# Shaping a minibinder against fruit fly SGF29

The target is the C-terminal domain of SAGA-associated factor 29kDa (SGF29) from *Drosophila melanogaster*. The site spans strands and loops, combining an acidic patch with several tyrosines.

Target sequence: GNYVAKVGDNVAALAKGIDEEENWILAEVVQFLHRQNKYDVIDIDEEQKDRHVLSKRKVIPLPLMRANPETDGHALFPKDTVVMALYPQTTCFYKAIVHRLPQTATEDYEVLFEDSSYTNGYAEPLPVAQRYVIAYRPTKKG

The starting 64-residue minibinder: ETAEEKVERILREHFTPEQYERIMSRMSERLFERLVSLAGNPPHSLKPIESYIRYRASIILARQ

Predicted complex (target, then binder):
């Protein structure tokens, strides 16, 4: 949307390693560089706190508030929508499909992560908090 | 295959031998142990974990 991430906000950021493989990572906004019209973000990983200077289209602000399905249903991704979701125990976002919407404001989504090792191409459902389910963006794979 | 061997195989299959040696010589023990733990106890899916392992290793190569 039109939201501009502020200093200290968590975002999904499109980072690229030396192998040209693109990865959407969980990061924190350090500053906005007005002259360059870019975000300066830092990886939230405890071991690799690398900085990335990225154009706005490579930065997706994370939701600040949880949606109540009964009052804010339009803010939730529908079942079967292709999304990016934070993979459990990592700090990276991967392609998934919404399997089940939260039934209350505090409930997680259940998503199916894409995995070619499964017959139908998707793994079994995993819970992911609402703020860590974002609009799908294709990535360049190495 | 142990979890450690799985991490090593994933990296060997993706990076050149020279890159692999640089990754392994520079990777902290804490990061390596975290990747091994993840590979040995996957929630339900291995492909995102493989991508994650490759990404964390690739960052090591990007540093000078």
């Amino acid at each position: 949307g039109n939201y501009v991430a502020k200093v200290g906000d968590n975002v999904a950021a499109l980072a690229k390693g030396i192998d040209e493989e693109e990865n959407w990572i969980l990061a924190e906004v350090v500053q906005f560089l007005h002259r360059q019209n870019k975000y300066d973000v830092i990886d939230i990983d405890e071991e690799q706190k690398d900085r990335h200077v990225l154009s706005k289209r490579k930065v997706i602000p994370l939701p600040l508030m949880r949606a109540n399905p009964e009052t804010d249903g339009h803010a939730l991704f529908p079942k079967d929508t292709v999304v990016m979701a934070l993979y459990p125990q990592t700090t990276c976002f991967y392609k998934a499909i919404v399997h089940r919407l939260p039934q209350t404001a505090t409930e997680d989504y259940e998503v199916l992560f894409e995995d070619s090792s499964y017959t139908n191409g998707y793994a079994e459902p995993l819970p992911v908090a609402q703020r860590y389910v974002i609009a799908y963006r294709p990535t360049k794979k190495g | 295959e142990t979890a450690e061997e799985k991490v090593e195989r994933i990296l060997r299959e993706h990076f050149t031998p020279e890159q692999y040696e640089r990754i392994m010589s520079r990777m902290s023990e804490r990061l390596f142990e975290r990747l091994v733990s993840l590979a040995g106890n996957p929630p339900h899916s291995l492909k995102p974990i493989e991508s994650y392992i490759r990404y964390r290793a690739s960052i090591i190569l990007a540093r000078q």

Nothing here was measured: every structure and outcome is a computed prediction. Each mutant is built on and compared with the best design so far, called the reference.

## 1. Lysine 47 to glutamine, isoleucine 49 to valine, isoleucine 59 to glutamine

Together, these substitutions are predicted to be neutral, so the starting design remains the reference. Gln47 keeps lysine's contacts with target Asp115 and adds hydrogen bonds to neighboring Ser116, while the smaller Val49 still rests against target Tyr87. Gln59 trades packing against target Gln48 for a hydrogen bond to target Asp50.

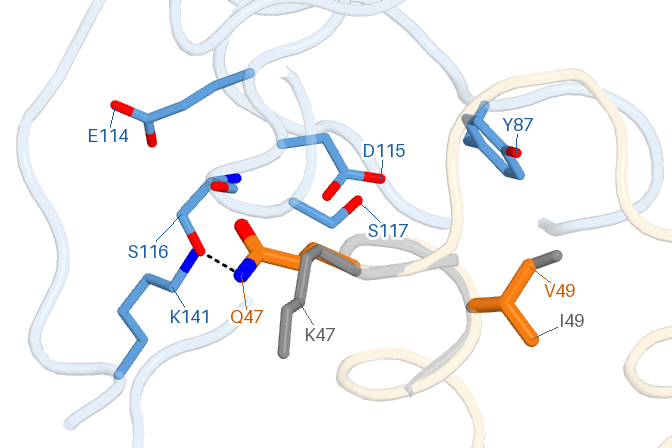
Lysine 47 to glutamine and isoleucine 49 to valine near target Tyr87, Asp115 and Ser116, with old side chains gray, new ones orange and target residues blue. These views use one predicted model apiece and draw its polar contacts as dashes; the description keeps to bonds found in a majority of the models.

## 2. Lysine 47 to glutamine

Alone, this substitution ranks about level and is not kept. The glutamine amide again hydrogen-bonds to target Ser116. Surface polar groups already bond with water, which may be why the added contacts bring no advantage.

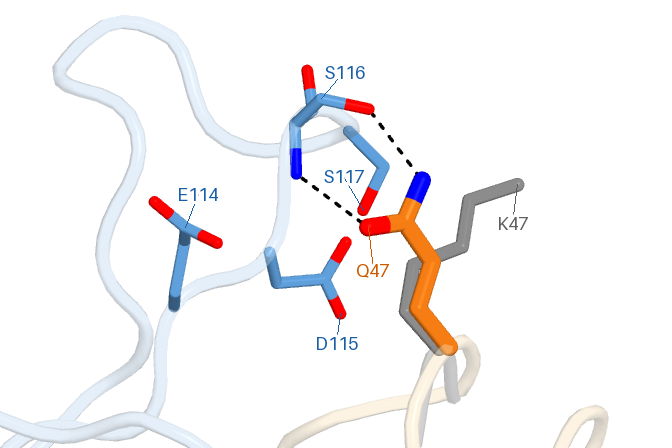
Lysine 47 to glutamine beside target Asp115 and Ser116.

## 3. Leucine 31 to tyrosine, arginine 56 to serine, serine 58 to asparagine

Predicted binding is far weaker. In the reference, binder Arg56 forms salt bridges with target Asp43 and Asp45 and hydrogen bonds with target Gln48 and Thr91. Short, uncharged serine only grazes that glutamine.

Tyr31 adds hydrogen bonds to target Asp45 and Gln48, and Asn58 bonds to target Asp19. Losing the arginine is therefore the likeliest cause, although it is not tested alone.

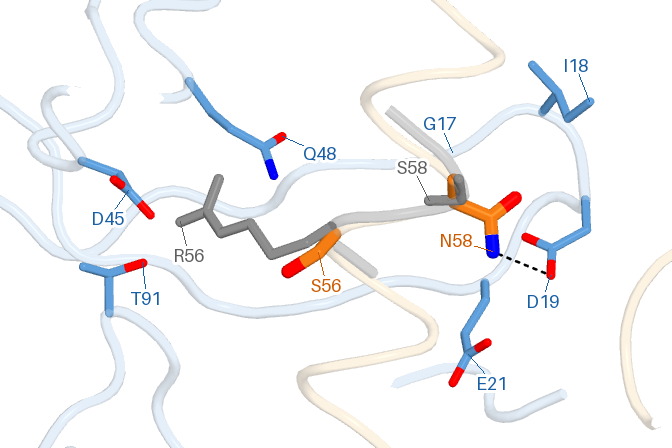
Arginine 56 to serine and serine 58 to asparagine, with target Asp19, Asp45, Gln48 and Thr91.

## 4. Histidine 44 to lysine, arginine 56 to threonine, arginine 63 to histidine

This mutant ranks far lower. It replaces the binder's Arg56 again, along with Arg63, which pairs with target Asp50, and His44, which lies against target Leu126. The binder cannot be placed reliably, so its new contacts are unknown. Removing two positive charges that face an acidic patch is a plausible explanation.

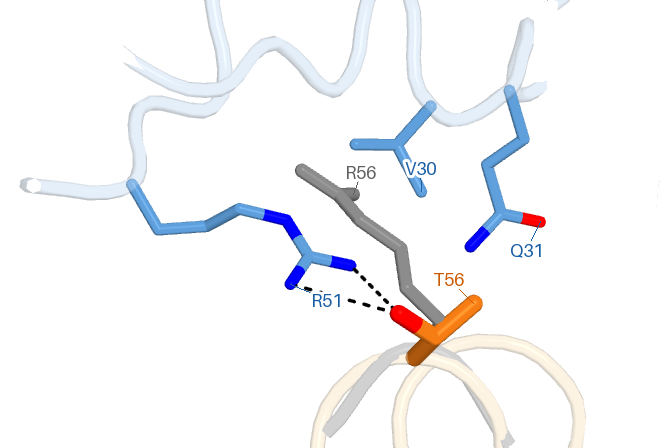
Arginine 56 to threonine, with the old binder overlaid on the new pose near target Val30, Gln31 and Arg51.

## 5. Serine 28 to histidine

The substitution is predicted to be beneficial, and the mutant becomes the reference. Ser28, in a binder loop, hardly reaches target Glu47, whereas the larger histidine ring rests against it. Binder Arg34 also gains a salt bridge to that glutamate, so better engagement of the acidic loop may outweigh a few contacts lost elsewhere.

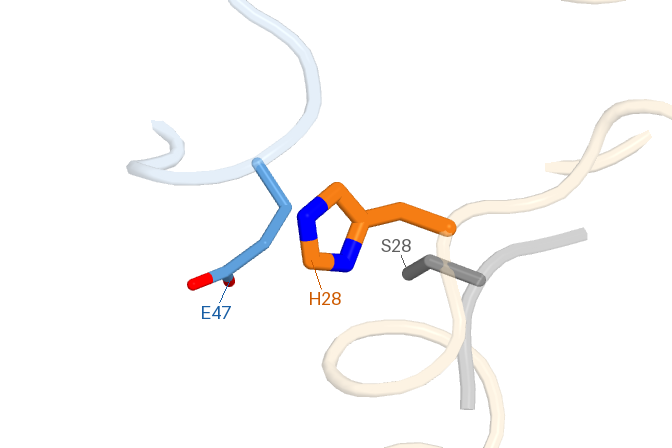
Serine 28 to histidine next to target Glu47.

## 6. Proline 43 to lysine, lysine 47 to proline

Predicted binding is essentially unchanged, and the reference stands. Lys43 gives up most of proline's contact with target Tyr87 and Pro88, while Pro47 still meets target Asp115. Proline usually disrupts helices, but position 47 lies in the first turn of the binder's fourth helix, where it is more easily accommodated.

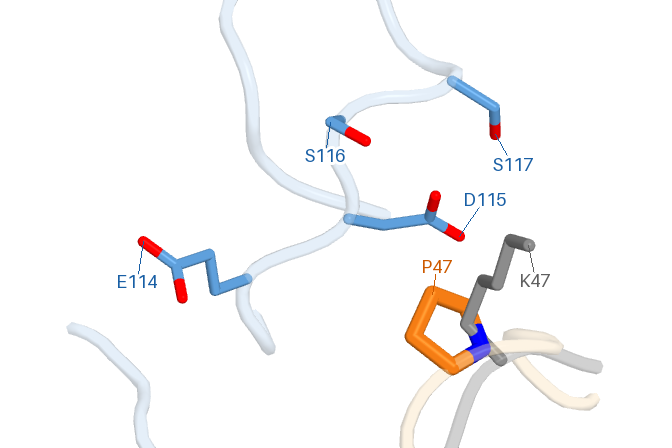
Lysine 47 to proline beside target Glu114, Asp115 and Ser116.

## 7. Leucine 46 to tyrosine

This change is neutral in the prediction and is left behind. Leu46, at the start of the same helix, only brushes target Asp115. Tyr46 bonds to that residue through the backbone, suggesting that the aromatic ring itself adds little.

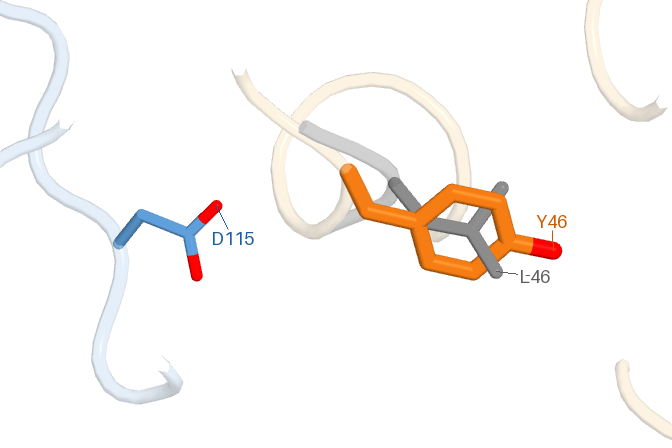
Leucine 46 to tyrosine near target Asp115.

## 8. Isoleucine 59 to histidine

The mutant underperforms in silico. Near the far end of the fourth helix, Ile59 sits against target Gln48 and Asp50. Histidine lies instead against target Ala15, Lys16 and Gly17, and binder Arg56 loses a hydrogen bond to target Gln48. The new strand contacts apparently fail to compensate for those lost on the acidic loop.

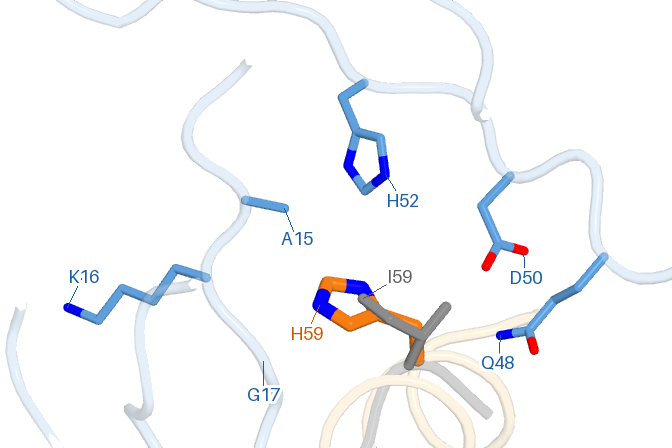
Isoleucine 59 to histidine among target Ala15, Lys16, Gly17, Gln48 and Asp50.

## 9. Histidine 28 to serine, proline 43 to arginine, serine 51 to methionine

This combination comes out ahead in the prediction and is carried forward. The restored Ser28 now hydrogen-bonds to target Glu47. Arg43 makes only glancing contacts in place of proline's packing, but nearby binder residues Asn41 and His44 gain hydrogen bonds to target Gln89.

Met51, like the serine before it, touches target Tyr94, but offers the ring a larger nonpolar surface. Any of the three substitutions could contribute.

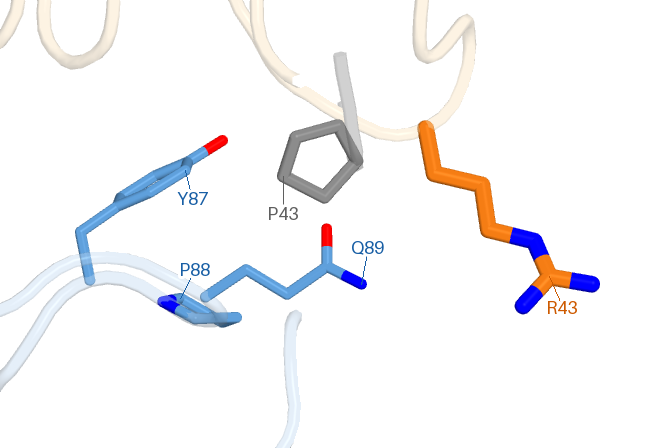
Proline 43 to arginine beside target Tyr87, Pro88 and Gln89.

## 10. Proline 48 to histidine, isoleucine 59 to arginine

Predicted binding is stronger, making this the new reference. His48 keeps proline's contacts with target Tyr87 and Tyr94, reaches target Phe113 and hydrogen-bonds to the backbone of target Glu114.

Arg59 exchanges packing against target Gln48 for a salt bridge with target Asp50 and a hydrogen bond to the backbone of target Lys16. Its long, charged side chain thus links loop and strand. Both changes look chemically suitable, but their effects are not separated.

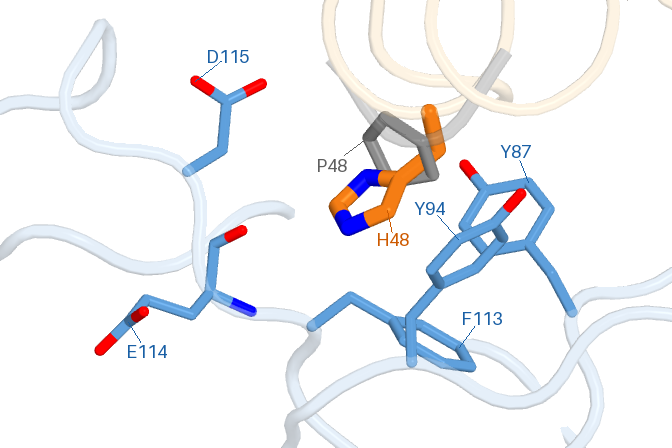
Proline 48 to histidine among target Tyr87, Tyr94, Phe113 and Glu114.

## 11. Methionine 51 to serine, tyrosine 52 to histidine

The pair is predicted to be deleterious. Tyr52, midway along the fourth helix, covers target Thr90, Thr91 and Cys92 and hydrogen-bonds to Thr91. Of these, the smaller histidine reaches only Thr90. Ser51 gains a hydrogen bond to target Tyr94 but lacks methionine's contact with target Gly142. Shrinking both side chains probably leaves the interface less well filled.

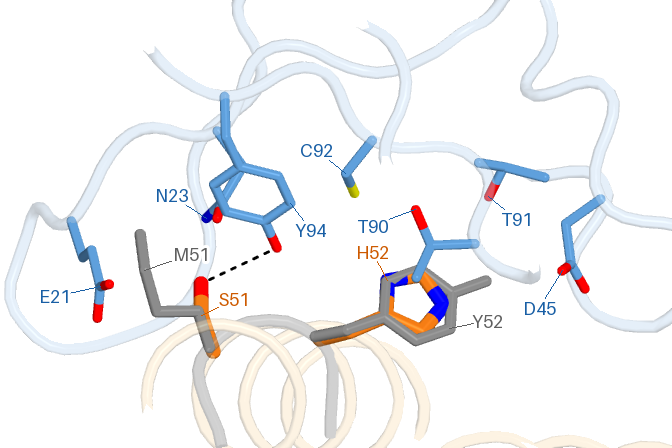
Methionine 51 to serine and tyrosine 52 to histidine, with target Thr90, Thr91, Cys92 and Tyr94.

## 12. Leucine 38 to threonine, arginine 59 to lysine

This mutant comes out behind in the prediction. Leu38, on the third helix, nestles against target Gln89 and Thr90, which the shorter threonine scarcely reaches. Lys59 preserves the salt bridge to target Asp50 but loses the bond to the backbone of target Lys16. Either loss could matter, as could binder Tyr52 losing contact with target Thr91.

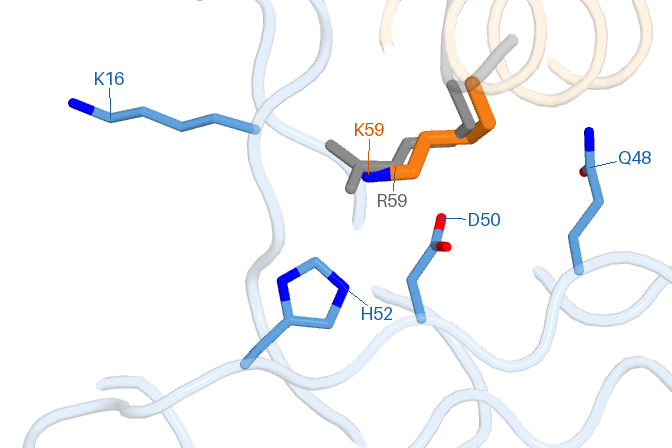
Arginine 59 to lysine near target Lys16, Gln48 and Asp50.

## 13. Serine 37 to tyrosine

The ranking hardly moves, so serine stays. On the third helix, Ser37 hydrogen-bonds to target Gln89, whereas tyrosine leans against it. The two interactions appear roughly interchangeable here.

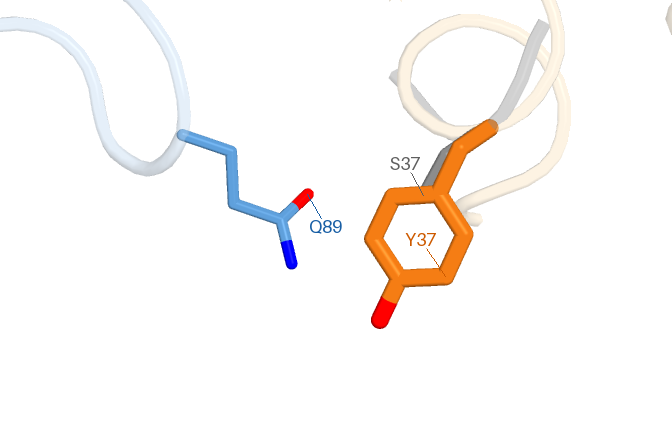
Serine 37 to tyrosine beside target Gln89.

## 14. Histidine 44 to isoleucine

With this substitution, predicted binding is weaker. His44 touches both Tyr87 and Gln89 of the target, while isoleucine keeps only the tyrosine. Binder Ser37 also loses its bond to target Gln89, and binder Arg43 loses contacts with target Pro125 and Leu126. The flat, polar ring may position this binder loop better than a branched hydrocarbon does.

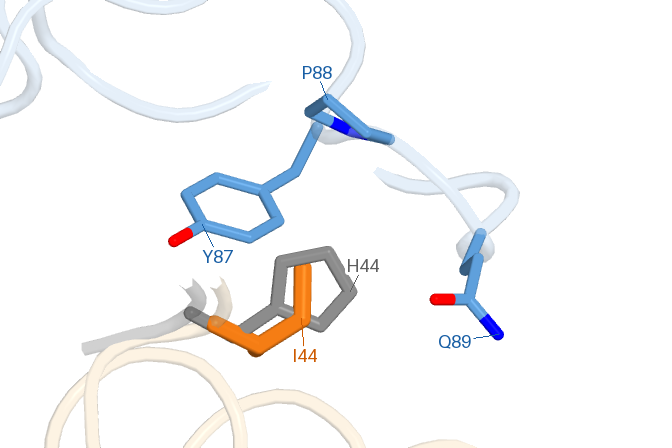
Histidine 44 to isoleucine, with target Tyr87, Pro88 and Gln89.

## 15. Arginine 43 to glutamate, histidine 48 to proline, arginine 59 to glutamine

The combination is predicted to be neutral and is not adopted. Glu43 largely loses arginine's contacts with target Pro125 and Leu126, while Pro48 still meets target Tyr87 and Tyr94.

Gln59 gives up the salt bridge but retains the bond to the backbone of target Lys16, which it did not make in mutant 1. That bond may matter more than charge here, although the accompanying substitutions leave this uncertain.

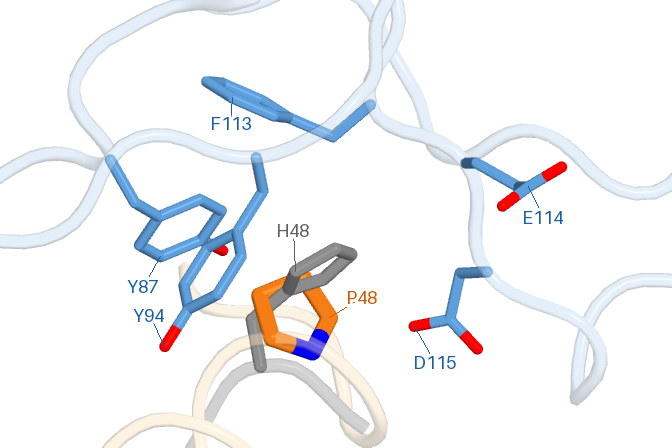
Histidine 48 to proline among target Tyr87, Tyr94, Phe113 and Asp115.

## What this target wants from a binder

The best design is mutant 10, which ranks far higher than the start in silico. It carries proline 43 to arginine, proline 48 to histidine, serine 51 to methionine and isoleucine 59 to arginine.

Final sequence: ETAEEKVERILREHFTPEQYERIMSRMSERLFERLVSLAGNPRHSLKHIEMYIRYRASRILARQ

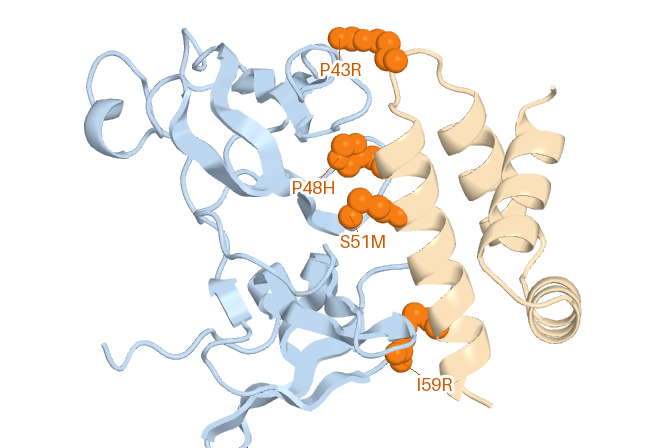
The final complex, with the target pale blue, the binder pale orange and side chains that differ from the start as orange spheres.

The predictions favor a fourth helix that presents positive charge to target Asp43, Asp45 and Asp50. Binder Arg56 appears central, since both mutants lacking it fall far behind, though each has other changes. Position 59 seems best served by a long hydrogen-bond donor that reaches the backbone of target Lys16.

They also favor close packing along the target from Tyr87 to Tyr94, supplied by the binder's nonpolar Leu38 and Met51, aromatic Tyr52, His44, and histidine or proline at 48. Binder positions 37, 43, 46 and 47 look tolerant of the alternatives tried.

The models argue against isoleucine at 44 and histidine at 59 and, less directly, against shortening the side chains at 38, 51, 52 and 56.